Antibody Fv variants against a glyoxalase-like domain-containing protein

The target was a glyoxalase-like domain-containing protein from Actinomycetes.

Target sequence: MRMLIQEIMIDSESPADLARFWASLMGCRWGSVNADLAVVAAAPIRIAFQRVPEPKQVKNRLHLDVQVADAGEACASAIDLGARRAGREELNETGDGYVVMIDPEGNEFCFVVDNDGGWERLAAESLSQN

Starting Fv, numbered sequentially along its heavy (H:) and light (L:) chains: VH: QVQLQQPGAELVKPGASVKLSCKASGYNITDYYMHWVKQRPGHGLEWIGEIYAGFGRINYNEKIQKKATLTADKSSSTAFMQLSSLTSEDSAVYYCARFGIKKDEDVWGAGTTVTVSS VL: DILLTQSPAILSVSPGERVSFSCRASQSLYKFLHWYQQRTNGSPRLLIKYASQSVSGIPSRFSGSGSGTDFTLSINSVESEDIANYYCQQYWNLPVTFGSGTKLEIK

Folding the sequences together gives this model.
Amino acid sequence: MRMLIQEIMIDSESPADLARFWASLMGCRWGSVNADLAVVAAAPIRIAFQRVPEPKQVKNRLHLDVQVADAGEACASAIDLGARRAGREELNETGDGYVVMIDPEGNEFCFVVDNDGGWERLAAESLSQN
Amino acid sequence: QVQLQQPGAELVKPGASVKLSCKASGYNITDYYMHWVKQRPGHGLEWIGEIYAGFGRINYNEKIQKKATLTADKSSSTAFMQLSSLTSEDSAVYYCARFGIKKDEDVWGAGTTVTVSS
Amino acid sequence: DILLTQSPAILSVSPGERVSFSCRASQSLYKFLHWYQQRTNGSPRLLIKYASQSVSGIPSRFSGSGSGTDFTLSINSVESEDIANYYCQQYWNLPVTFGSGTKLEIK
């Protein structure tokens, strides 16, 4: 039996509002299914938001890494949309690396820059060992 | 057009409280942080805090003795700042602002002049 | 907290002269430094965003440069309407901070 990831579901206090944030950030379409469910046409996989009554209380265990060409420009866009920096980052002299961000509901995610291809090479090497 | 409307002046007695309003028009206040900035006569600009009404997120400037309480009312499109236990040091102009810099949507109110006197 | 140090406190120039305002940050802001103008009895007005980007409705005589920790605002030909205080600002990190300001005077 073949298994495919259909979407990434994120719990949210305000699905439409959080979906609009992510869609605006990534420059893609979004829509509400109803008051408790919204979807974002993110690539390579759809992101969905479902309403829950509880607020976020602990660091999330599932962490999106959003690849961008420039960390500074990405952070600027995110901050103007209501995100904040978590305050942890590692960028080398060519601008490759990551910046940890917090979305409007407190979900941690990263902008990642891999213009030099270093991470993709390391990942590919690691995967070929099996 | 986006506008932030503030009353022009408030005269209050020492020890009292005042609630300053900032009415937004031309946009949905739940989609942006609303910032509050203090400016004493002859002084620079001092950030008080911010509120993101859509998610109920509030951050205050921790270096300043906490005199401010930020709230918002979505139905009236109005942000509020309550200042308590007023002293002469609280006499200032208080601005509300939206920092929509990426889209050239940076907007400031005209400011409310608070005067604390006997 | 990110401290923004502006210098000098006062600039006094003749009409038509070029003037430059300095802002130094206590830690790198990359390009996330913004410049505001505040005329007497007025609200702050955004002049330059992201260190060097133009803002709609702002005269082209205003320009900005810099990145990291050192930033400059320039007026290439000062006009009498430019009499104001000028502030640099960042909201890259909380708390949001402003520089102490530079007052521009016209002789």

All structures and outcomes described here were computed rather than measured, and real binding may differ.

1. The first variant changed E to T at position H:50, in CDR-H2, and ranked far worse than the starting design, which remained the baseline. H:E50 had formed a salt bridge with R84, in a loop of the target. With threonine, the Fv could not be placed reliably on the target, so no new contacts could be assigned. Threonine is shorter and uncharged, and the loss of the ion pair was the likely cause.

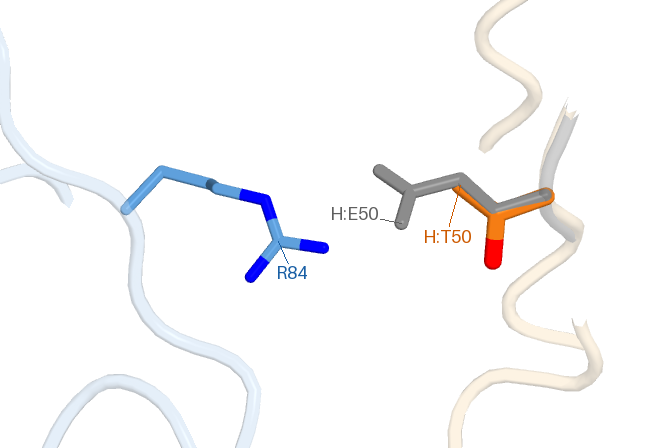
E to T at position H:50 near target R84, overlaid on the baseline pose, with the old side chain in gray, the new one in orange and target residues in blue. Only one of the repeated predictions is pictured each time, with dashes for its possible hydrogen bonds; some don't hold up in repeat predictions, and the text doesn't count them.

2. Three mutations were combined: E to Y at position H:50, I to F at position H:101 and N to Y at position L:93. Predicted affinity decreased sharply, and the baseline was kept. In the baseline, H:E50 paired with target R84, H:I101 in CDR-H3 only grazed target D80, and L:N93 in CDR-L3 hydrogen-bonded to target R85. The variant gave no dependable model of the complex. Removing the acid at H:50 may have been enough, but the effects of the three new rings could not be separated.

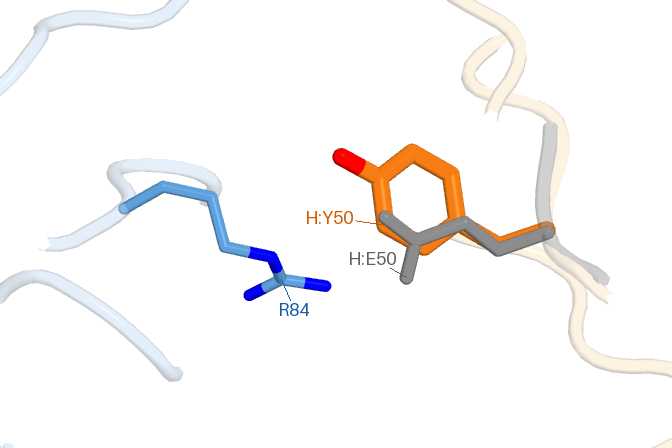
E to Y at position H:50 with target R84, overlaid on the baseline pose.

3. Mutation of E to H at position H:50 gave a variant predicted to bind far worse, and it was discarded. Once more the binding mode was uncertain. Histidine can form hydrogen bonds but offers no negative charge to target R84, which suggested that polarity alone could not replace the glutamate's salt bridge.

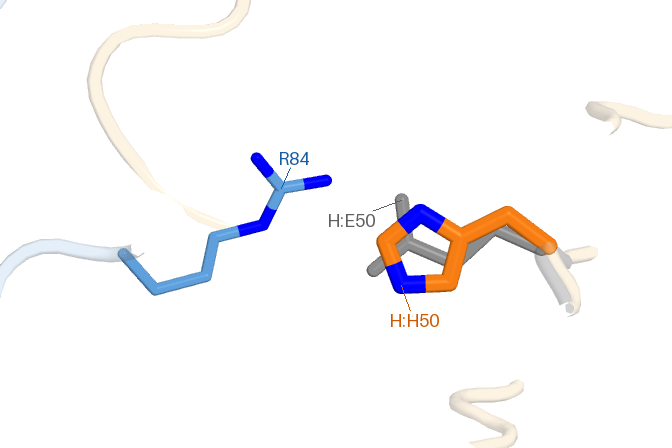
E to H at position H:50 beside target R84, superimposed on the baseline pose.

4. The next variant carried Y to F at position H:33, E to D at position H:50 and F to W at position H:55. It ranked far worse, and none of its mutations was kept. H:Y33 in CDR-H1 had rested against target G82 and R84, H:E50 had paired with R84, and H:F55 in CDR-H2 had covered target D17, P104 and E105. No trustworthy pose emerged. Aspartate keeps the charge but may have been too short to reach R84, or tryptophan may have been too large for its site. The variant did not distinguish these possibilities or isolate the loss of the H:33 hydroxyl.

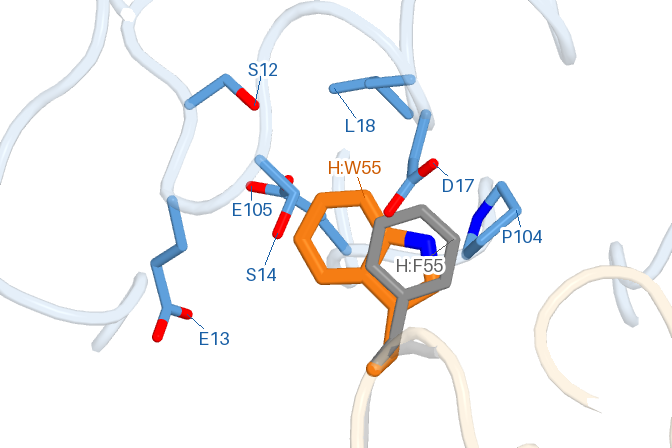
F to W at position H:55, overlaid on the baseline pose, with target S14, D17, L18, P104, E105 and neighbors.

5. With F to K at position H:55, predicted affinity decreased greatly, and the baseline stood. Lysine might seem a natural partner for target D17 and E105, yet the model found no settled arrangement for the complex. The phenylalanine had lain against those residues and target P104. This patch probably needed the ring's flat nonpolar surface more than a complementary charge.

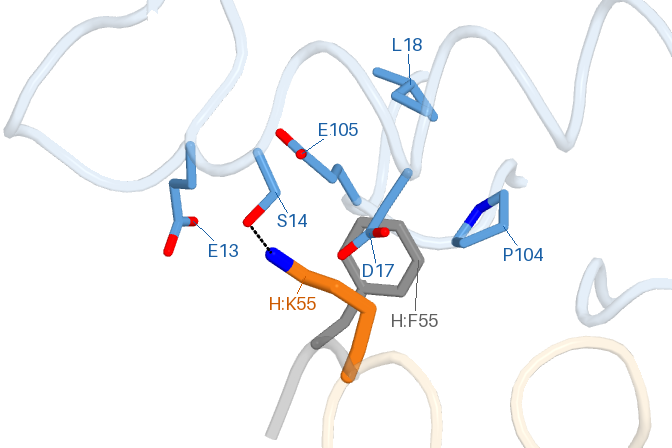
F to K at position H:55 among target E13, S14, D17, L18, P104 and E105.

6. Changing G to R at position H:100, in CDR-H3, produced a variant that ranked far better and became the baseline. The glycine had made no consistent contact, and the arginine only brushed target D80 and L81, so the larger changes lay elsewhere. The backbone of H:I101 gained a hydrogen bond to target D80. H:K102 gave up its hydrogen bond to target S77, but formed a salt bridge with E73 and packed against A76. L:Y91 lost its hydrogen bond to target D80. Replacing a flexible glycine may have settled CDR-H3 along this target helix, with the positive charge suiting its acidic face.

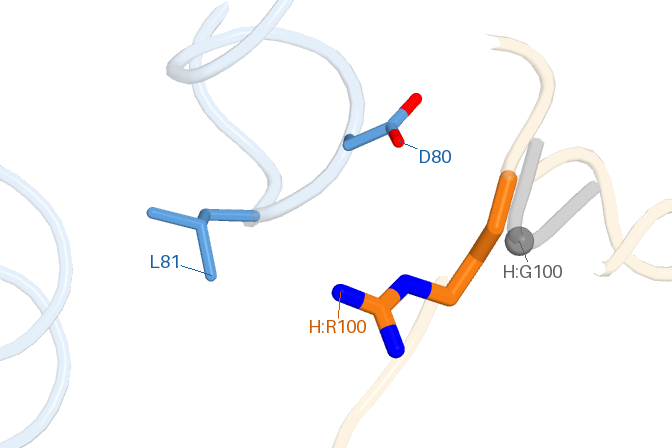
G to R at position H:100 with target D80 and L81.

7. A mutation of K to Y at position H:102 left predicted affinity essentially unchanged and was not adopted. The tyrosine lost the salt bridge with target E73, while retaining the packing on A76 and S77 and the backbone hydrogen bond to D80. Elsewhere, H:R57 gained a hydrogen bond to the backbone of target P104. The charge at H:102 thus appeared dispensable, perhaps because the contacts common to both residues mattered more.

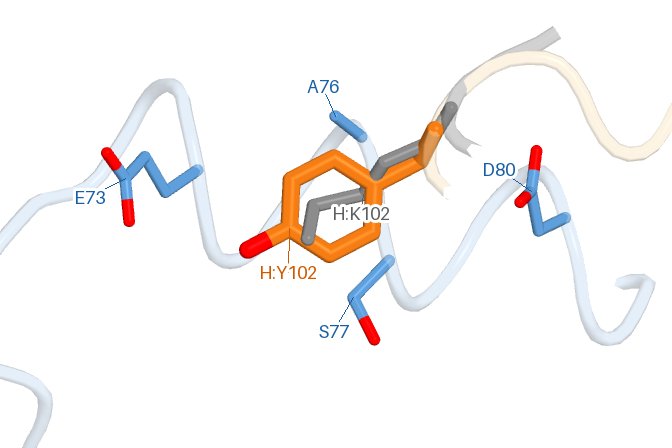
K to Y at position H:102 with target E73, A76, S77 and D80.

8. The variant with G to Y at position H:54, in CDR-H2, was predicted to bind far worse and was set aside. The glycine had scarcely reached target S14 and D17, whereas the tyrosine hydrogen-bonded to D17 and packed against D17 and R20. H:Y33 and H:R57 also gained hydrogen bonds to the target backbone, and H:Y52 gained packing on target L81. However, H:F55 lost contact with target L18 and E105, and H:I101 lost its backbone hydrogen bond to target D80. The rigid ring may have shifted the Fv, adding contacts at the expense of more valuable ones.

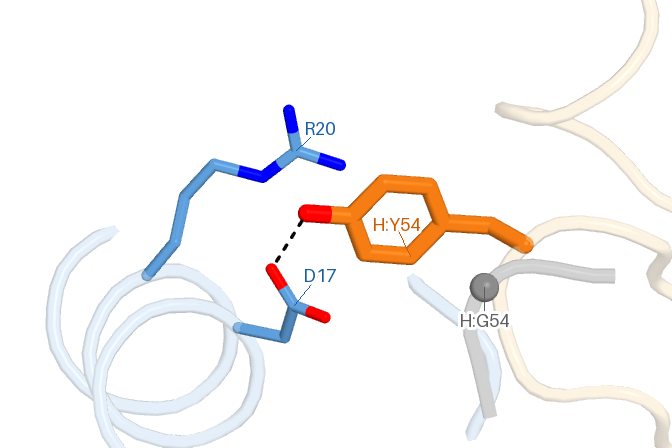
G to Y at position H:54 with target D17 and R20.

9. Predicted affinity increased with Y to N at position L:91, in CDR-L3, and this variant became the baseline. The tyrosine had packed against target I79 and R84 and hydrogen-bonded to R84. The asparagine kept only a glancing contact with I79, so the contacts did not explain the gain. Relief of crowding near R84 was one possibility.

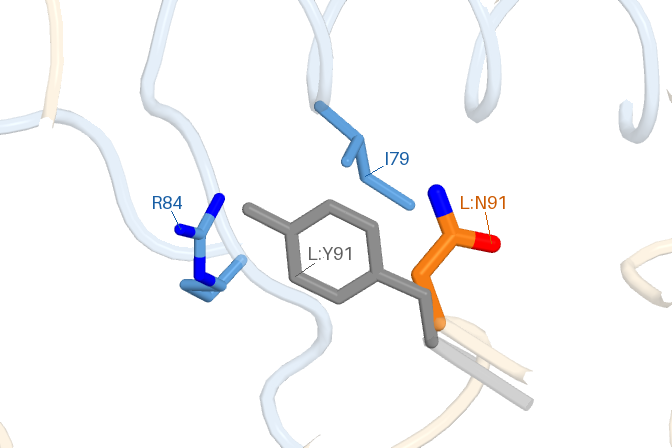
Y to N at position L:91 with target I79 and R84.

10. Mutation of F to M at position L:32, in CDR-L1, ranked worse and was not carried forward. The phenylalanine had spanned G72, C75, A76 and I79 on the target helix, while methionine reached only G72 and A76. Nearby contacts rearranged: L:W92 picked up target I79 and L:N91 hydrogen-bonded to target R84, but H:Y33 lost its packing on R84 and H:K103 its backbone hydrogen bond to target D80. Small residues such as glycine and alanine leave a flat helix surface, which a broad ring probably covered better than a flexible chain.

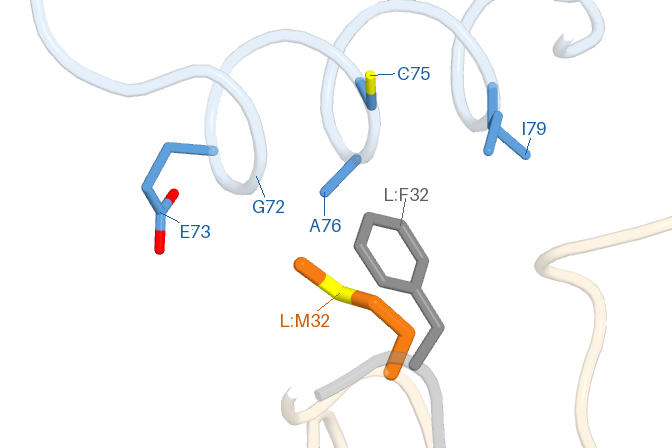
F to M at position L:32 with target G72, E73, C75, A76 and I79.

11. This variant combined Y to G at position L:30, N to V at position L:93 and L to N at position L:94. It was predicted to bind worse, and the baseline was retained. L:Y30 had packed on target G72, where glycine made no lasting contact. Valine at L:93 could not keep the hydrogen bond to target R85, and asparagine at L:94 only skimmed target R84, against which leucine had packed. Each mutation weakened a contact, so the decline could not be assigned to any one.

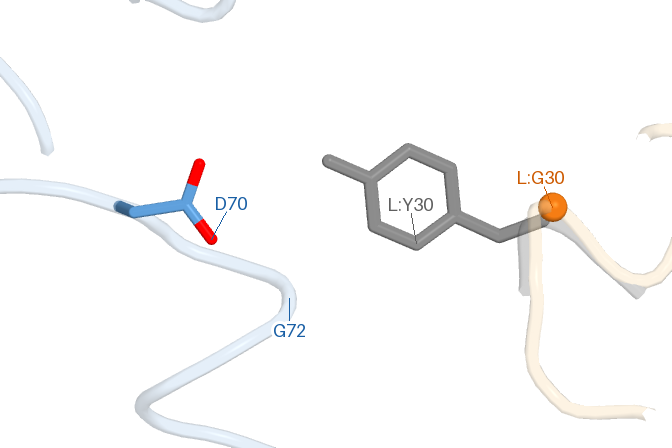
Y to G at position L:30 with target D70 and G72.

12. With G to K at position H:54, the variant ranked about level with the baseline, which stayed in place. Unlike the glycine, lysine packed against target D17 and formed a salt bridge with it, but it also brought a positive charge close to target R20. H:D31 lost its salt bridge with R20, and H:F55 its packing on target S14. The gains and losses appeared to cancel. Position H:54 could therefore accept a side chain, and lysine's flexibility may explain why it was tolerated where tyrosine was not.

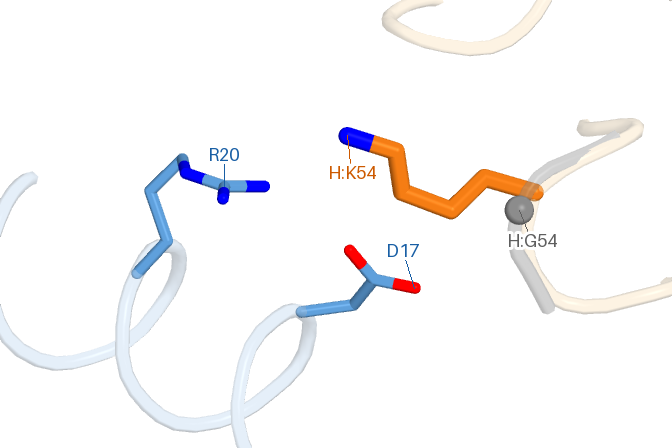
G to K at position H:54 with target D17 and R20.

13. Changing F to W at position L:32 made no clear difference to predicted affinity, and phenylalanine was kept. Tryptophan packed on target G72, E73 and A76, giving up C75 and I79. L:W92 gained packing on target G72 and A76, and L:N91 a backbone hydrogen bond to R84. Meanwhile H:Y33, H:Y52 and H:K102 lost contacts with target R84, L81 and A76, respectively. Together with the methionine result, this suggested that the site preferred an aromatic face but gained nothing from a larger one.

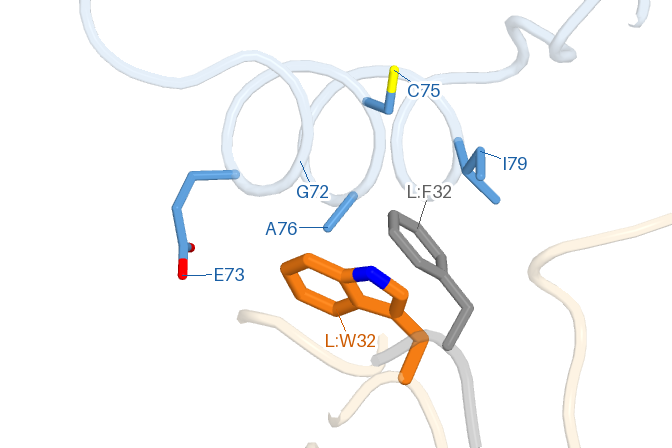
F to W at position L:32 with target G72, E73, C75, A76 and I79.

14. The mutation E to L at position H:50 ranked far worse and was dropped. Leucine approaches glutamate in size but cannot form the salt bridge with target R84, and the Fv could not be positioned with any certainty. Even with the changes at H:100 and L:91 in place, the interface appeared to depend on this ion pair.

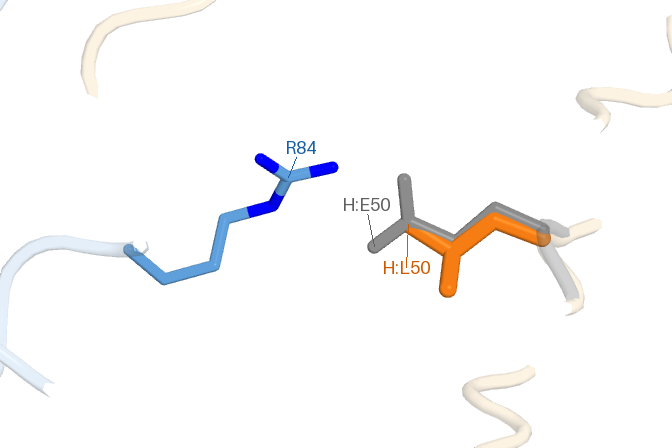
E to L at position H:50 with target R84, overlaid on the baseline pose.

15. Three mutations were made together: Y to F at position H:33, K to Y at position H:102 and V to I at position L:96. The variant was predicted to bind better and became the baseline. H:F33 kept the tyrosine's packing on target G82 and R84. H:Y102 replaced the salt bridge to target E73 with a hydrogen bond and packing, and preserved the contacts with A76, S77 and D80. Neither residue at L:96 made steady contact with the target. H:T30 gained a hydrogen bond to target R20 and H:Y32 packed on target L81, while H:Y52 lost a hydrogen bond to the L81 backbone. Tyrosine at H:102 had been neutral by itself on an earlier baseline, and no single mutation could be credited here.

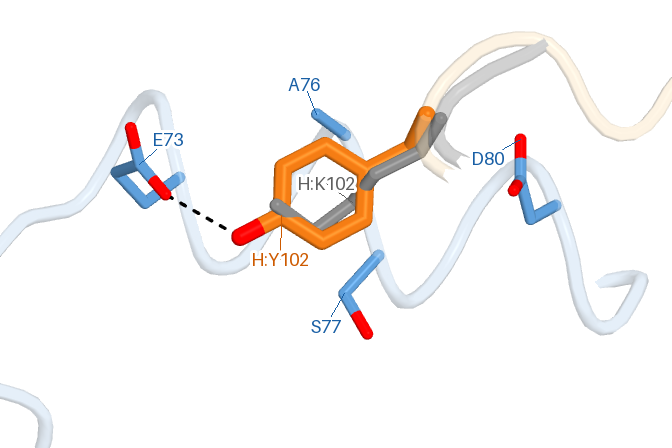
K to Y at position H:102 with target E73, A76, S77 and D80.

Variant 15 was the best design overall. It ranked far better than the starting Fv and had a confidently modelled interface, with H:F33, H:R100, H:Y102, L:N91 and L:I96 as its new residues.

Final sequence: VH: QVQLQQPGAELVKPGASVKLSCKASGYNITDYFMHWVKQRPGHGLEWIGEIYAGFGRINYNEKIQKKATLTADKSSSTAFMQLSSLTSEDSAVYYCARFRIYKDEDVWGAGTTVTVSS VL: DILLTQSPAILSVSPGERVSFSCRASQSLYKFLHWYQQRTNGSPRLLIKYASQSVSGIPSRFSGSGSGTDFTLSINSVESEDIANYYCQQNWNLPITFGSGTKLEIK

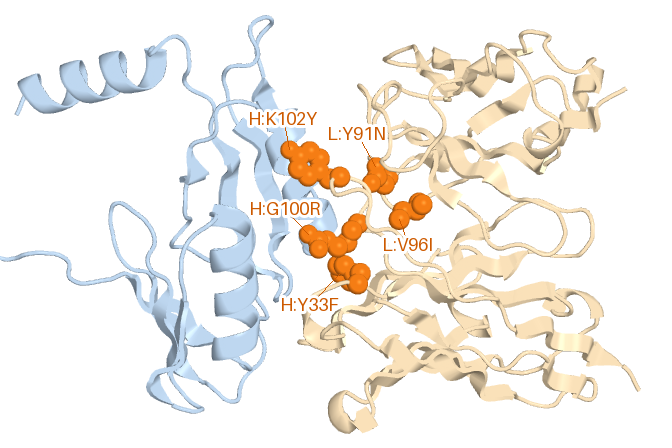
The whole final complex, with the target in pale blue, the binder in pale orange and side chains that differ from the start as orange spheres.

The predictions favored a binder anchored by glutamate at H:50, paired with target R84. Every variant that replaced it ranked far worse, although aspartate and tyrosine were tried only alongside other mutations. They also favored aromatic rings on two surfaces: phenylalanine at H:55 over the target patch around D17, P104 and E105, and phenylalanine or tryptophan at L:32 on the helix around G72 and A76. Along that helix, the preferred CDR-H3 had arginine at H:100, lysine or tyrosine at H:102, and backbone hydrogen bonds to target D80. Asparagine suited L:91 better than tyrosine, and either phenylalanine or tyrosine at H:33 covered target G82 and R84.

The predictions disfavored an uncharged residue at H:50, lysine at H:55, methionine at L:32, tyrosine at H:54, and giving up the contacts of L:Y30, L:N93 and L:L94 together. A new salt bridge or hydrogen bond brought no predicted benefit at H:54, where it came at the cost of contacts already in place.